# Mutating an antibody Fv against a bacterial FeoA-like protein

## The sequences and the site

Target, a bacterial ferrous iron transporter FeoA-like domain-containing protein: MKRLSEIKIGKTVVIHSFEKDEIFIKLMEMGCIPGEKVKVEQIAPLGDPISISVSGYNLSLRINEAEKILVEEI

Starting antibody Fv: VH: QVQLVQSGAEVKKPGASVKVSCKASGYTFSENFIHWVRQAPGQGLEWMGYIFPALGITKYNEKFKGKATMTSDTSASTAYMELSSLRSDDTAVYYCARGDPLNNIMDYWGQGTTVTVSS VL: DIVMTQSPSTLSASVGDRVTITCKASQSVYPFLAWYQQKPGKAPKLLISDISNLESGVPSRFSGSGSGTEFTLTISSLQPDDFATYFCQQSVDFPWTFGQGTKLEIK

Computed backbone of the complex, before any changes:
């Protein structure tokens, strides 16, 4: 089990579930829902934020947000 | 105490529709998934999809797209699944189950609703 | 779709026996593997999540293990209440899929 924050640039993953944290509704509103494929597009020079693509659009996540998303590598 | 209570058995003719209800109690309905699972007679279990009521977000198993429509009424703490254009092979028991987004498991199940499609 | 294959399909055993049910996945599903128990006319009941985590209220005679593509459910000393059908389920990739079931019958 890996967190989205651990995924290297260019990798595609599937969102599985969320860490115990109240921000999961915010993450789902942003398009991070179970079963969606996510690709890590860019990581900022300081390691935060990261840019991902999901459902055909780009999304910027803080590392503390991305670490709450549990994923499976394809 | 978490409880999911489903609507009663239905007998339908081919081509009809049916709407199954799943009333939840004992937890925050809107902030948990409701999954739908079917079991044809003498067969195993098939995951059909989910709804997340707070946002109205749905995900369907591709096999059931166009067949099943999942909705919810947050004020009534009730999820619905409508099956359209019924065929005899839609005969099954249909279950709703709660999915906790924090661990993504189906931990509490409704009692099931038998839908029989016969000519 | 990830295919989940259980063996055996039917298992006959006596009270007090140790029984093992195997679930094989067509690709890795680690660690998102669950086991359910279903009695005739009843909904499935979640027994084990994440391969080996016993759900609250499930007797300690039930255990799960495995990794990668191969998983087992073990009942260490079979009780009369344990005669049922058991299903494995993966939640790694959509659609989620179940094994075909293993019916555990009294010998």
């Amino acid at each position: 089990m890996k967190r989205l924050s651990e995924i290297k640039i260019g990798k595609t993953v599937v969102i599985h579930s969320f860490e115990k944290d109240e921000i999961f509704i915010k993450l789902m509103e942003m398009g991070c829902i179970p079963g969606e494929k996510v690709k890590v597009e860019q990581i900022a020079p300081l390691g935060d934020p990261i840019s991902i693509s999901v459902s055909g659009y780009n999304l910027s996540l803080r590392i503390n947000e991305a670490e709450k998303i549990l994923v499976e590598e394809i | 105490q978490v409880q999911l209570v489903q609507s009663g058995a239905e007998v339908k003719k081919p081509g009809a529709s049916v709407k199954v209800s799943c009333k939840a109690s004992g937890y925050t309905f809107s902030e948990n998934f409701i999954h739908w699972v079917r079991q044809a007679p003498g067969q195993g279990l098939e995951w059909m999809g989910y709804i997340f009521p707070a946002l109205g977000i749905t995900k369907y198993n591709e096999k059931f797209k166009g067949k099943a429509t999942m909705t919810s009424d947050t004020s009534a703490s009730t999820a619905y699944m409508e099956l359209s254009s019924l065929r005899s092979d839609d005969t099954a028991v249909y279950y709703c189950a709660r999915g906790d987004p924090l661990n993504n498991i189906m931990d509490y199940w409704g009692q099931g609703t038998t839908v029989t499609v016969s000519s | 779709d990830i295919v989940m294959t259980q063996s055996p399909s039917t298992l006959s055993a006596s009270v007090g026996d140790r029984v093992t049910i195997t679930c094989k996945a067509s690709q890795s599903v680690y660690p998102f593997l669950a086991w359910y128990q279903q009695k005739p006319g009843k909904a499935p009941k979640l027994l084990i999540s994440d391969i080996s985590n016993l759900e609250s209220g499930v007797p300690s005679r039930f255990s799960g293990s495995g990794s990668g593509t191969e998983f087992t459910l073990t009942i260490s000393s079979l009780q009369p209440d344990d005669f049922a059908t058991y299903f494995c389920q993966q939640s790694v990739d959509f659609p989620w899929t179940f094994g075909q079931g293993t019916k555990l019958e009294i010998k």

Numbering is sequential along each chain and follows no antibody scheme. Every structure and binding outcome described here was computed, not measured.

The starting heavy chain covered a helical patch of the target (Phe24, Ile25, Met28 and Glu29) and reached target residues Ile33 to Glu36. The light chain met target Met1, His16, Pro34, Gly35 and Glu72. Each variant was compared with its parent, the best design up to that point.

## Heavy-chain Asn103→Ile

No effect on affinity was expected from Asn103→Ile. The CDR-H3 asparagine only grazed target His16 and Ser17, and isoleucine made no lasting contact, so its hydrophobic surface apparently went unused. Heavy-chain Asn104 gained a hydrogen bond to target His16, without evident benefit. The parent was kept.

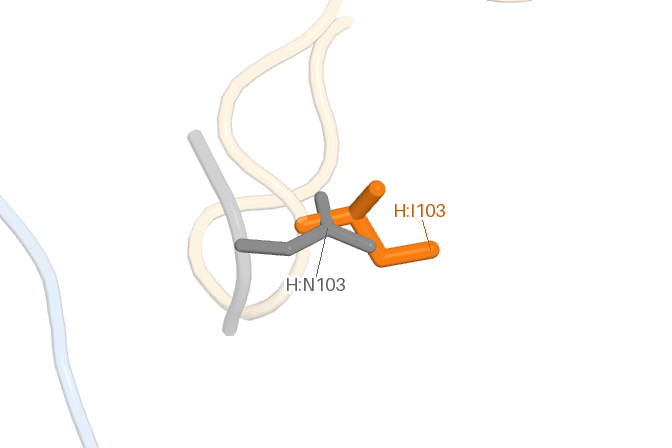
Heavy-chain Asn103→Ile is shown with the old side chain gray and the new one orange; target residues, blue in other close-ups, are too distant to appear. These views use one predicted model apiece and draw its polar contacts as dashes; a bond that most other predictions lack is treated as absent in the text.

## Light-chain Phe94→Glu

Phe94→Glu was probably a neutral change, according to the prediction. In CDR-L3, phenylalanine lay against target Pro34 and Gly35, whereas glutamate touched only Gly35. Heavy-chain Lys59 added packing against target Glu36. The phenyl ring thus seemed dispensable, but the parent stayed.

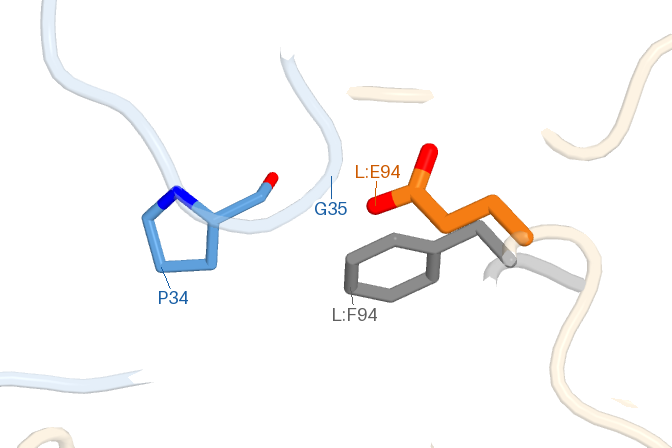
Light-chain Phe94→Glu is shown beside target Pro34 and Gly35.

## Heavy-chain Glu31→Trp

In the Glu31→Trp variant, predicted recognition of the target was poorer than in the parent. The CDR-H1 glutamate had rested against target Ile25. The variant could not be placed reliably and was dropped. An indole may be too bulky beside the helix, though no contacts were available to confirm this.

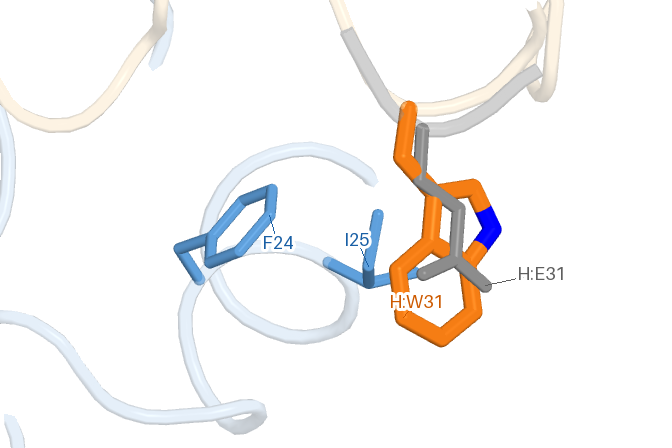
Heavy-chain Glu31→Trp is shown with target Phe24 and Ile25.

## Heavy-chain Phe52→Tyr + light-chain Ser91→Ala

The binder with Phe52→Tyr + Ser91→Ala was expected to bind less avidly than the parent. Phe52 in CDR-H2 had contacted target Phe24, Ile25 and Met28, while Ser91 in CDR-L3 had made a backbone hydrogen bond to target His16. No dependable complex emerged, and this variant could not apportion the loss between the mutations. Neither was kept.

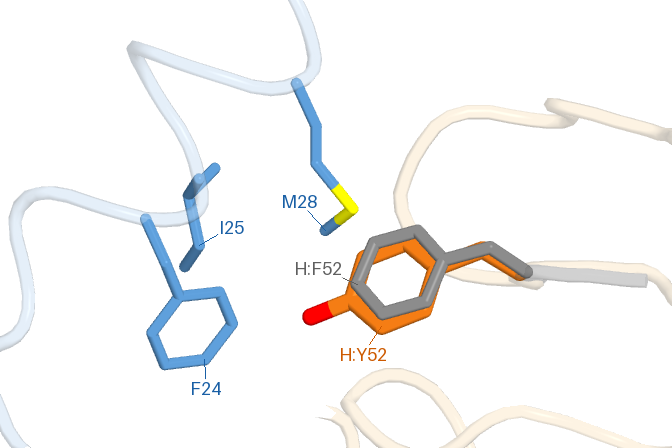
Heavy-chain Phe52→Tyr is shown with target Phe24, Ile25 and Met28.

## Heavy-chain Leu55→Lys

The predicted effect of Leu55→Lys on affinity was detrimental. This CDR-H2 leucine had nestled against target Ile25, Met28 and Glu29. Lysine might in principle pair with Glu29, but the variant's position on the target was uncertain. Putting a charge against the nonpolar residues plausibly cost too much, and leucine stayed.

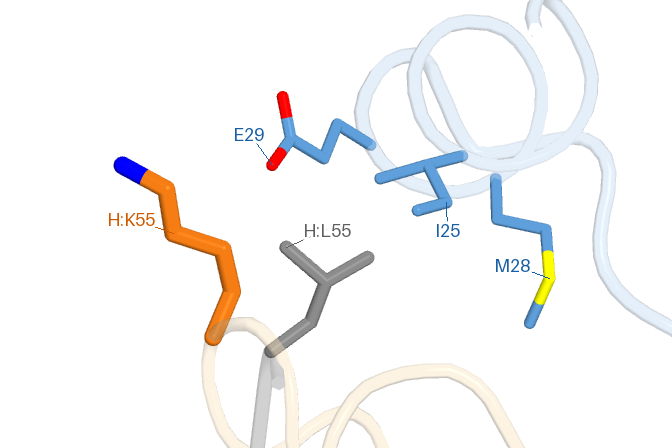
Heavy-chain Leu55→Lys is shown with target Ile25, Met28 and Glu29.

## Light-chain Val92→Gly + Phe94→Tyr

The prediction marked Val92→Gly + Phe94→Tyr as probably a far better binder. In CDR-L3, Val92 had leaned on target Glu72, whereas glycine merely brushed target Val14. Tyr94 kept the contact with target Gly35 and hydrogen-bonded to the backbone of Pro34. New packing also appeared between heavy-chain Pro101 and target Phe18, heavy-chain Leu102 and target Phe24, and light-chain Asp50 and target His16.

The hydroxyl may have anchored the loop while glycine gave it room to settle, but their contributions were not separated. This variant became the parent.

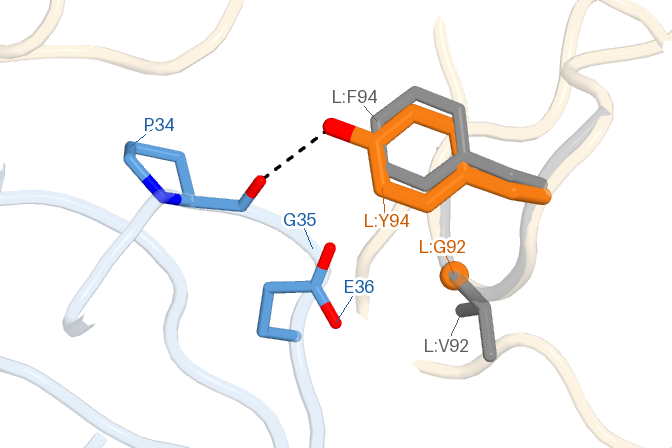
Light-chain Val92→Gly + Phe94→Tyr is shown with target Pro34, Gly35 and Glu36, the old binder overlaid on the new pose.

## Heavy-chain Pro101→Ala

With Pro101→Ala, modelled recognition improved over the parent. The CDR-H3 proline had touched target Phe18 and Phe24 and shared a backbone-to-backbone hydrogen bond with Phe18. Alanine retained only the Phe24 contact, and the hydrogen bond passed to heavy-chain Leu102. Light-chain Tyr94 gained packing against target Glu36, while some packing elsewhere was lost, including that of heavy-chain Phe33 against target Pro34.

Removing proline's ring may have let the backbone meet the target strand more comfortably. The mutation was carried forward.

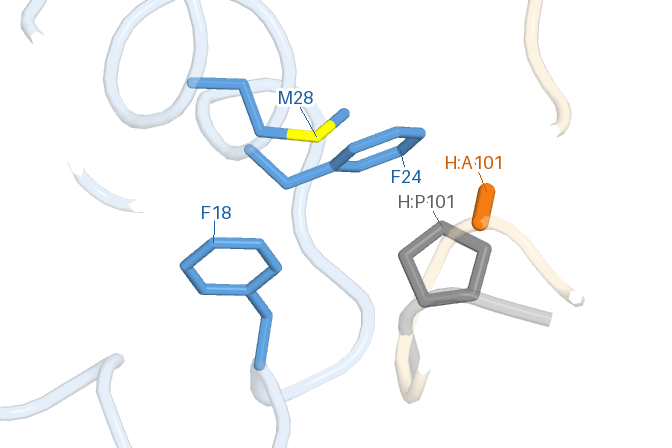
Heavy-chain Pro101→Ala is shown with target Phe18, Phe24 and Met28.

## Light-chain Tyr94→Thr

The computed effect of Tyr94→Thr on affinity was strongly detrimental. In this parent, tyrosine lay against target Gly35 and Glu36 and hydrogen-bonded to Glu36. Threonine reached only Gly35. Heavy-chain Phe33 and Tyr50 gained contacts with target Pro34, but heavy-chain Leu102 lost its backbone bond to target Phe18. Threonine also has a hydroxyl, so the likely problem was its short reach. Tyrosine was retained.

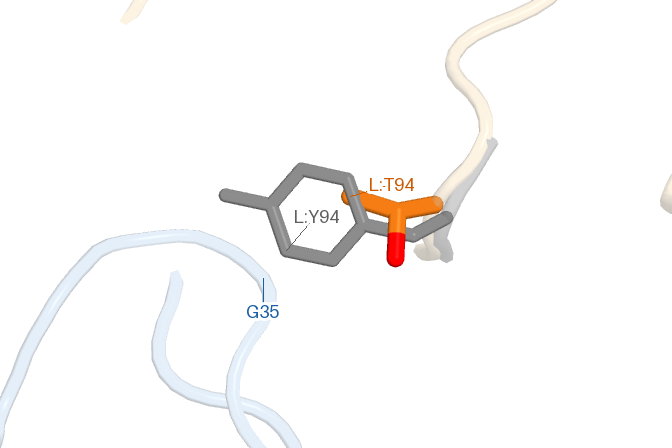
Light-chain Tyr94→Thr is shown with target Gly35, the old binder overlaid on the new pose.

## Light-chain Pro31→Ile

Pro31→Ile probably made a better binder, by prediction. The CDR-L1 proline had contacted target Glu72. Isoleucine kept that contact and extended to target Met1, while neighbouring light-chain Tyr30 picked up target Ile74. A larger nonpolar side chain seemingly filled this edge of the site better. The variant became the parent.

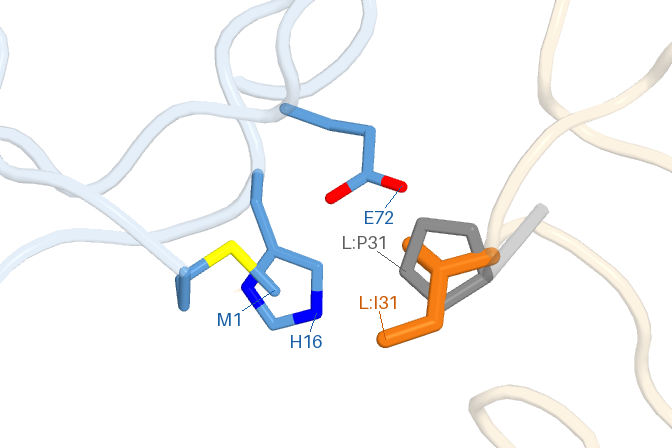
Light-chain Pro31→Ile is shown with target Met1, His16 and Glu72.

## Heavy-chain Asn103→Ser

The binder with Asn103→Ser was expected to bind about as avidly as the parent. Both side chains only skimmed target His16, Ser17 and Pro34, although heavy-chain Asn104 lost its packing against Pro34. As with isoleucine earlier, the side chain at 103 appeared to matter little. Asparagine stayed.

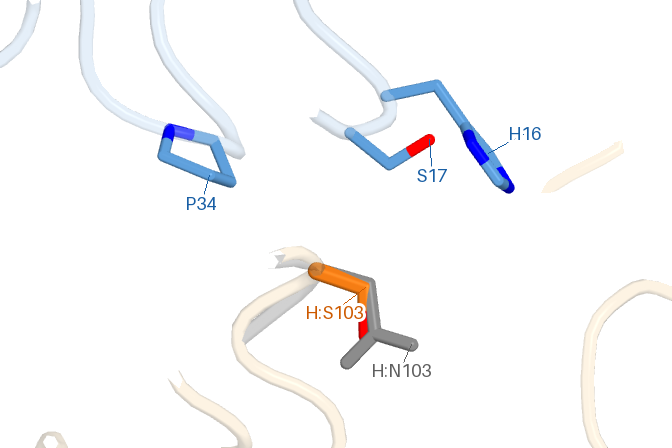
Heavy-chain Asn103→Ser is shown with target His16, Ser17 and Pro34.

## Light-chain Asp93→Ile

In the Asp93→Ile variant, predicted recognition was far poorer than in the parent. The CDR-L3 aspartate had formed a salt bridge with target Lys37. Isoleucine instead lay against target Glu72, and the binder shifted on the target. Heavy-chain contacts with target Pro34 appeared, but heavy-chain Leu102 lost its bond to target Phe18 and its packing against Phe24. The charge pair probably helped hold the whole Fv in register. Aspartate was kept.

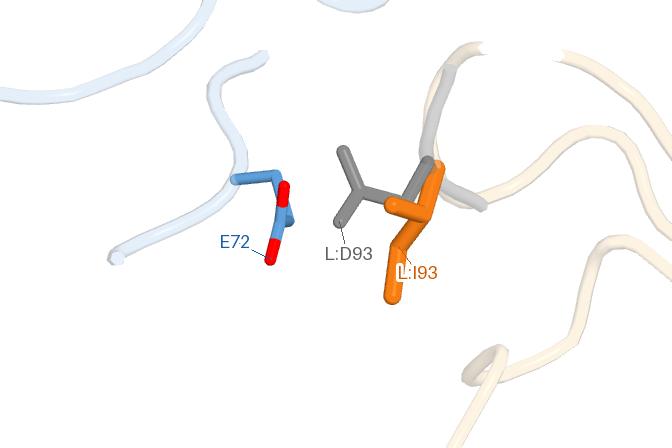
Light-chain Asp93→Ile is shown with target Glu72, the old binder overlaid on the new pose.

## Heavy-chain Phe33→Thr

Modelling marked Phe33→Thr as probably a far worse binder. The CDR-H1 ring had spanned target Met28 and Ile33, and without it no trustworthy binding arrangement was found. Threonine was presumably too small and polar to cover that hydrophobic surface. The mutation was discarded.

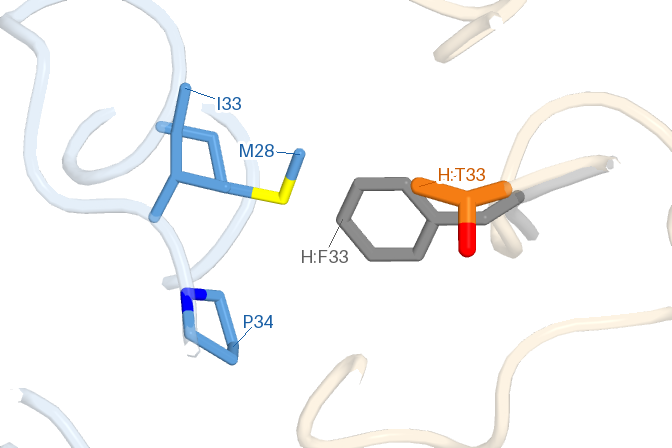
Heavy-chain Phe33→Thr is shown with target Met28, Ile33 and Pro34, the variant overlaid on the earlier design's pose.

## Light-chain Tyr30→Phe

Tyr30→Phe had no expected effect on affinity. Either CDR-L1 ring rested against target Glu72 and Ile74, suggesting that the hydroxyl added little here. The parent was unchanged.

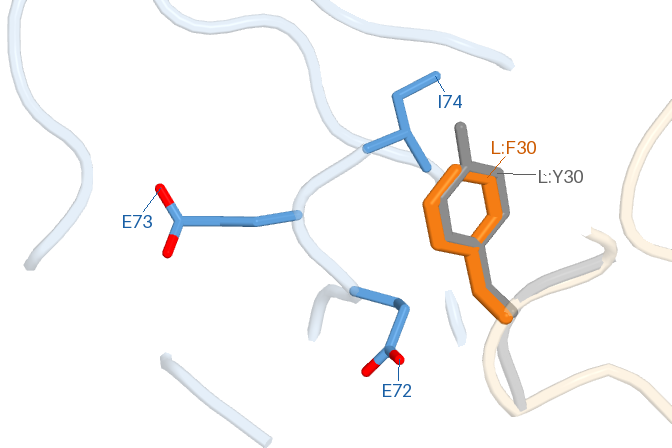
Light-chain Tyr30→Phe is shown with target Glu72, Glu73 and Ile74.

## Heavy-chain Phe52→Tyr

The binder with Phe52→Tyr alone was predicted to bind far less avidly than the parent. Phenylalanine had sat against target Ile25 and Met28, and the tyrosine variant could not be positioned with confidence. The added hydroxyl may have been crowded, or buried without a partner. This mutation could also explain the earlier loss alongside light-chain Ser91→Ala, whose own effect remained unknown. Phenylalanine stayed.

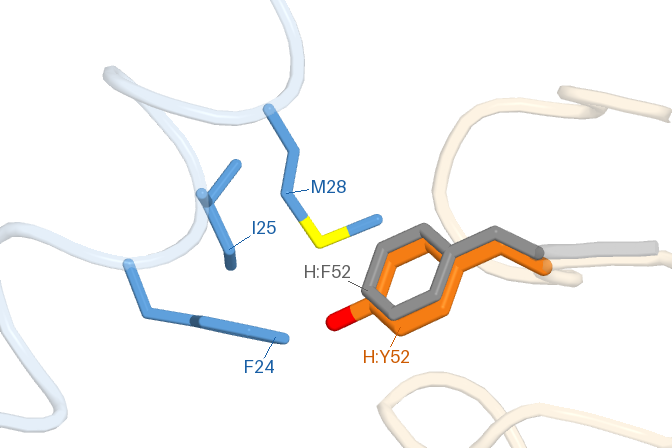
Heavy-chain Phe52→Tyr is shown beside target Phe24, Ile25 and Met28.

## Heavy-chain Ile105→Arg

In the Ile105→Arg variant, computed recognition roughly equalled the parent's. Neither residue at this CDR-H3 position made persistent contact with the target, which probably explains why a new charge was tolerated. The mutation was not carried forward.

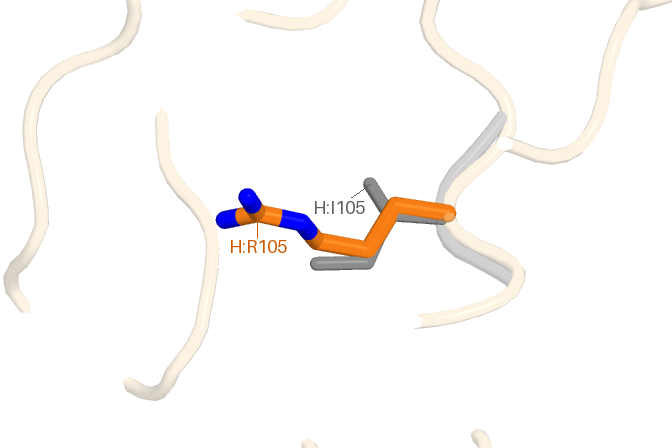
Heavy-chain Ile105→Arg is shown with no target residue near enough to draw.

## The final design

The best design carried heavy-chain Pro101→Ala and light-chain Pro31→Ile + Val92→Gly + Phe94→Tyr. It was predicted to bind far better than the starting Fv, with a confidently modelled interface.

Final sequence: VH: QVQLVQSGAEVKKPGASVKVSCKASGYTFSENFIHWVRQAPGQGLEWMGYIFPALGITKYNEKFKGKATMTSDTSASTAYMELSSLRSDDTAVYYCARGDALNNIMDYWGQGTTVTVSS VL: DIVMTQSPSTLSASVGDRVTITCKASQSVYIFLAWYQQKPGKAPKLLISDISNLESGVPSRFSGSGSGTEFTLTISSLQPDDFATYFCQQSGDYPWTFGQGTKLEIK

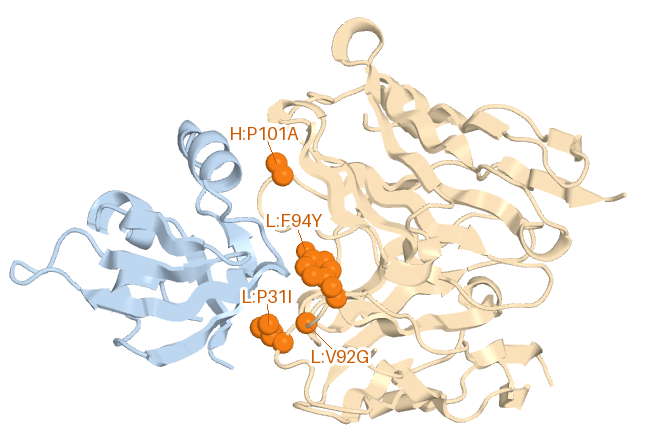
The whole final complex is shown with the target pale blue, the binder pale orange and the side chains that differ from the start as orange spheres.

## What this target wants from a binder

On the heavy chain, the predictions favored nonpolar side chains over target Ile25, Met28 and Ile33: phenylalanines at 33 and 52 and leucine at 55. They preferred alanine to proline at 101, with the backbone of Leu102 bonded to target Phe18.

On the light chain, they favored aspartate at 93 to pair with target Lys37, and tyrosine at 94 to reach target Glu36. Glycine at 92 accompanied that tyrosine but was never tested alone. Isoleucine at 31 and an aromatic ring at 30 suited the edge formed by target Met1, Glu72 and Ile74.

The predictions argued against threonine at heavy-chain 33, a hydroxyl at 52, lysine at 55 and tryptophan at 31. They also disfavored removing the charge at light-chain 93 or shortening light-chain Tyr94 to threonine. The mutations tried at heavy-chain 103 and 105, which scarcely engaged the target, offered no predicted gain.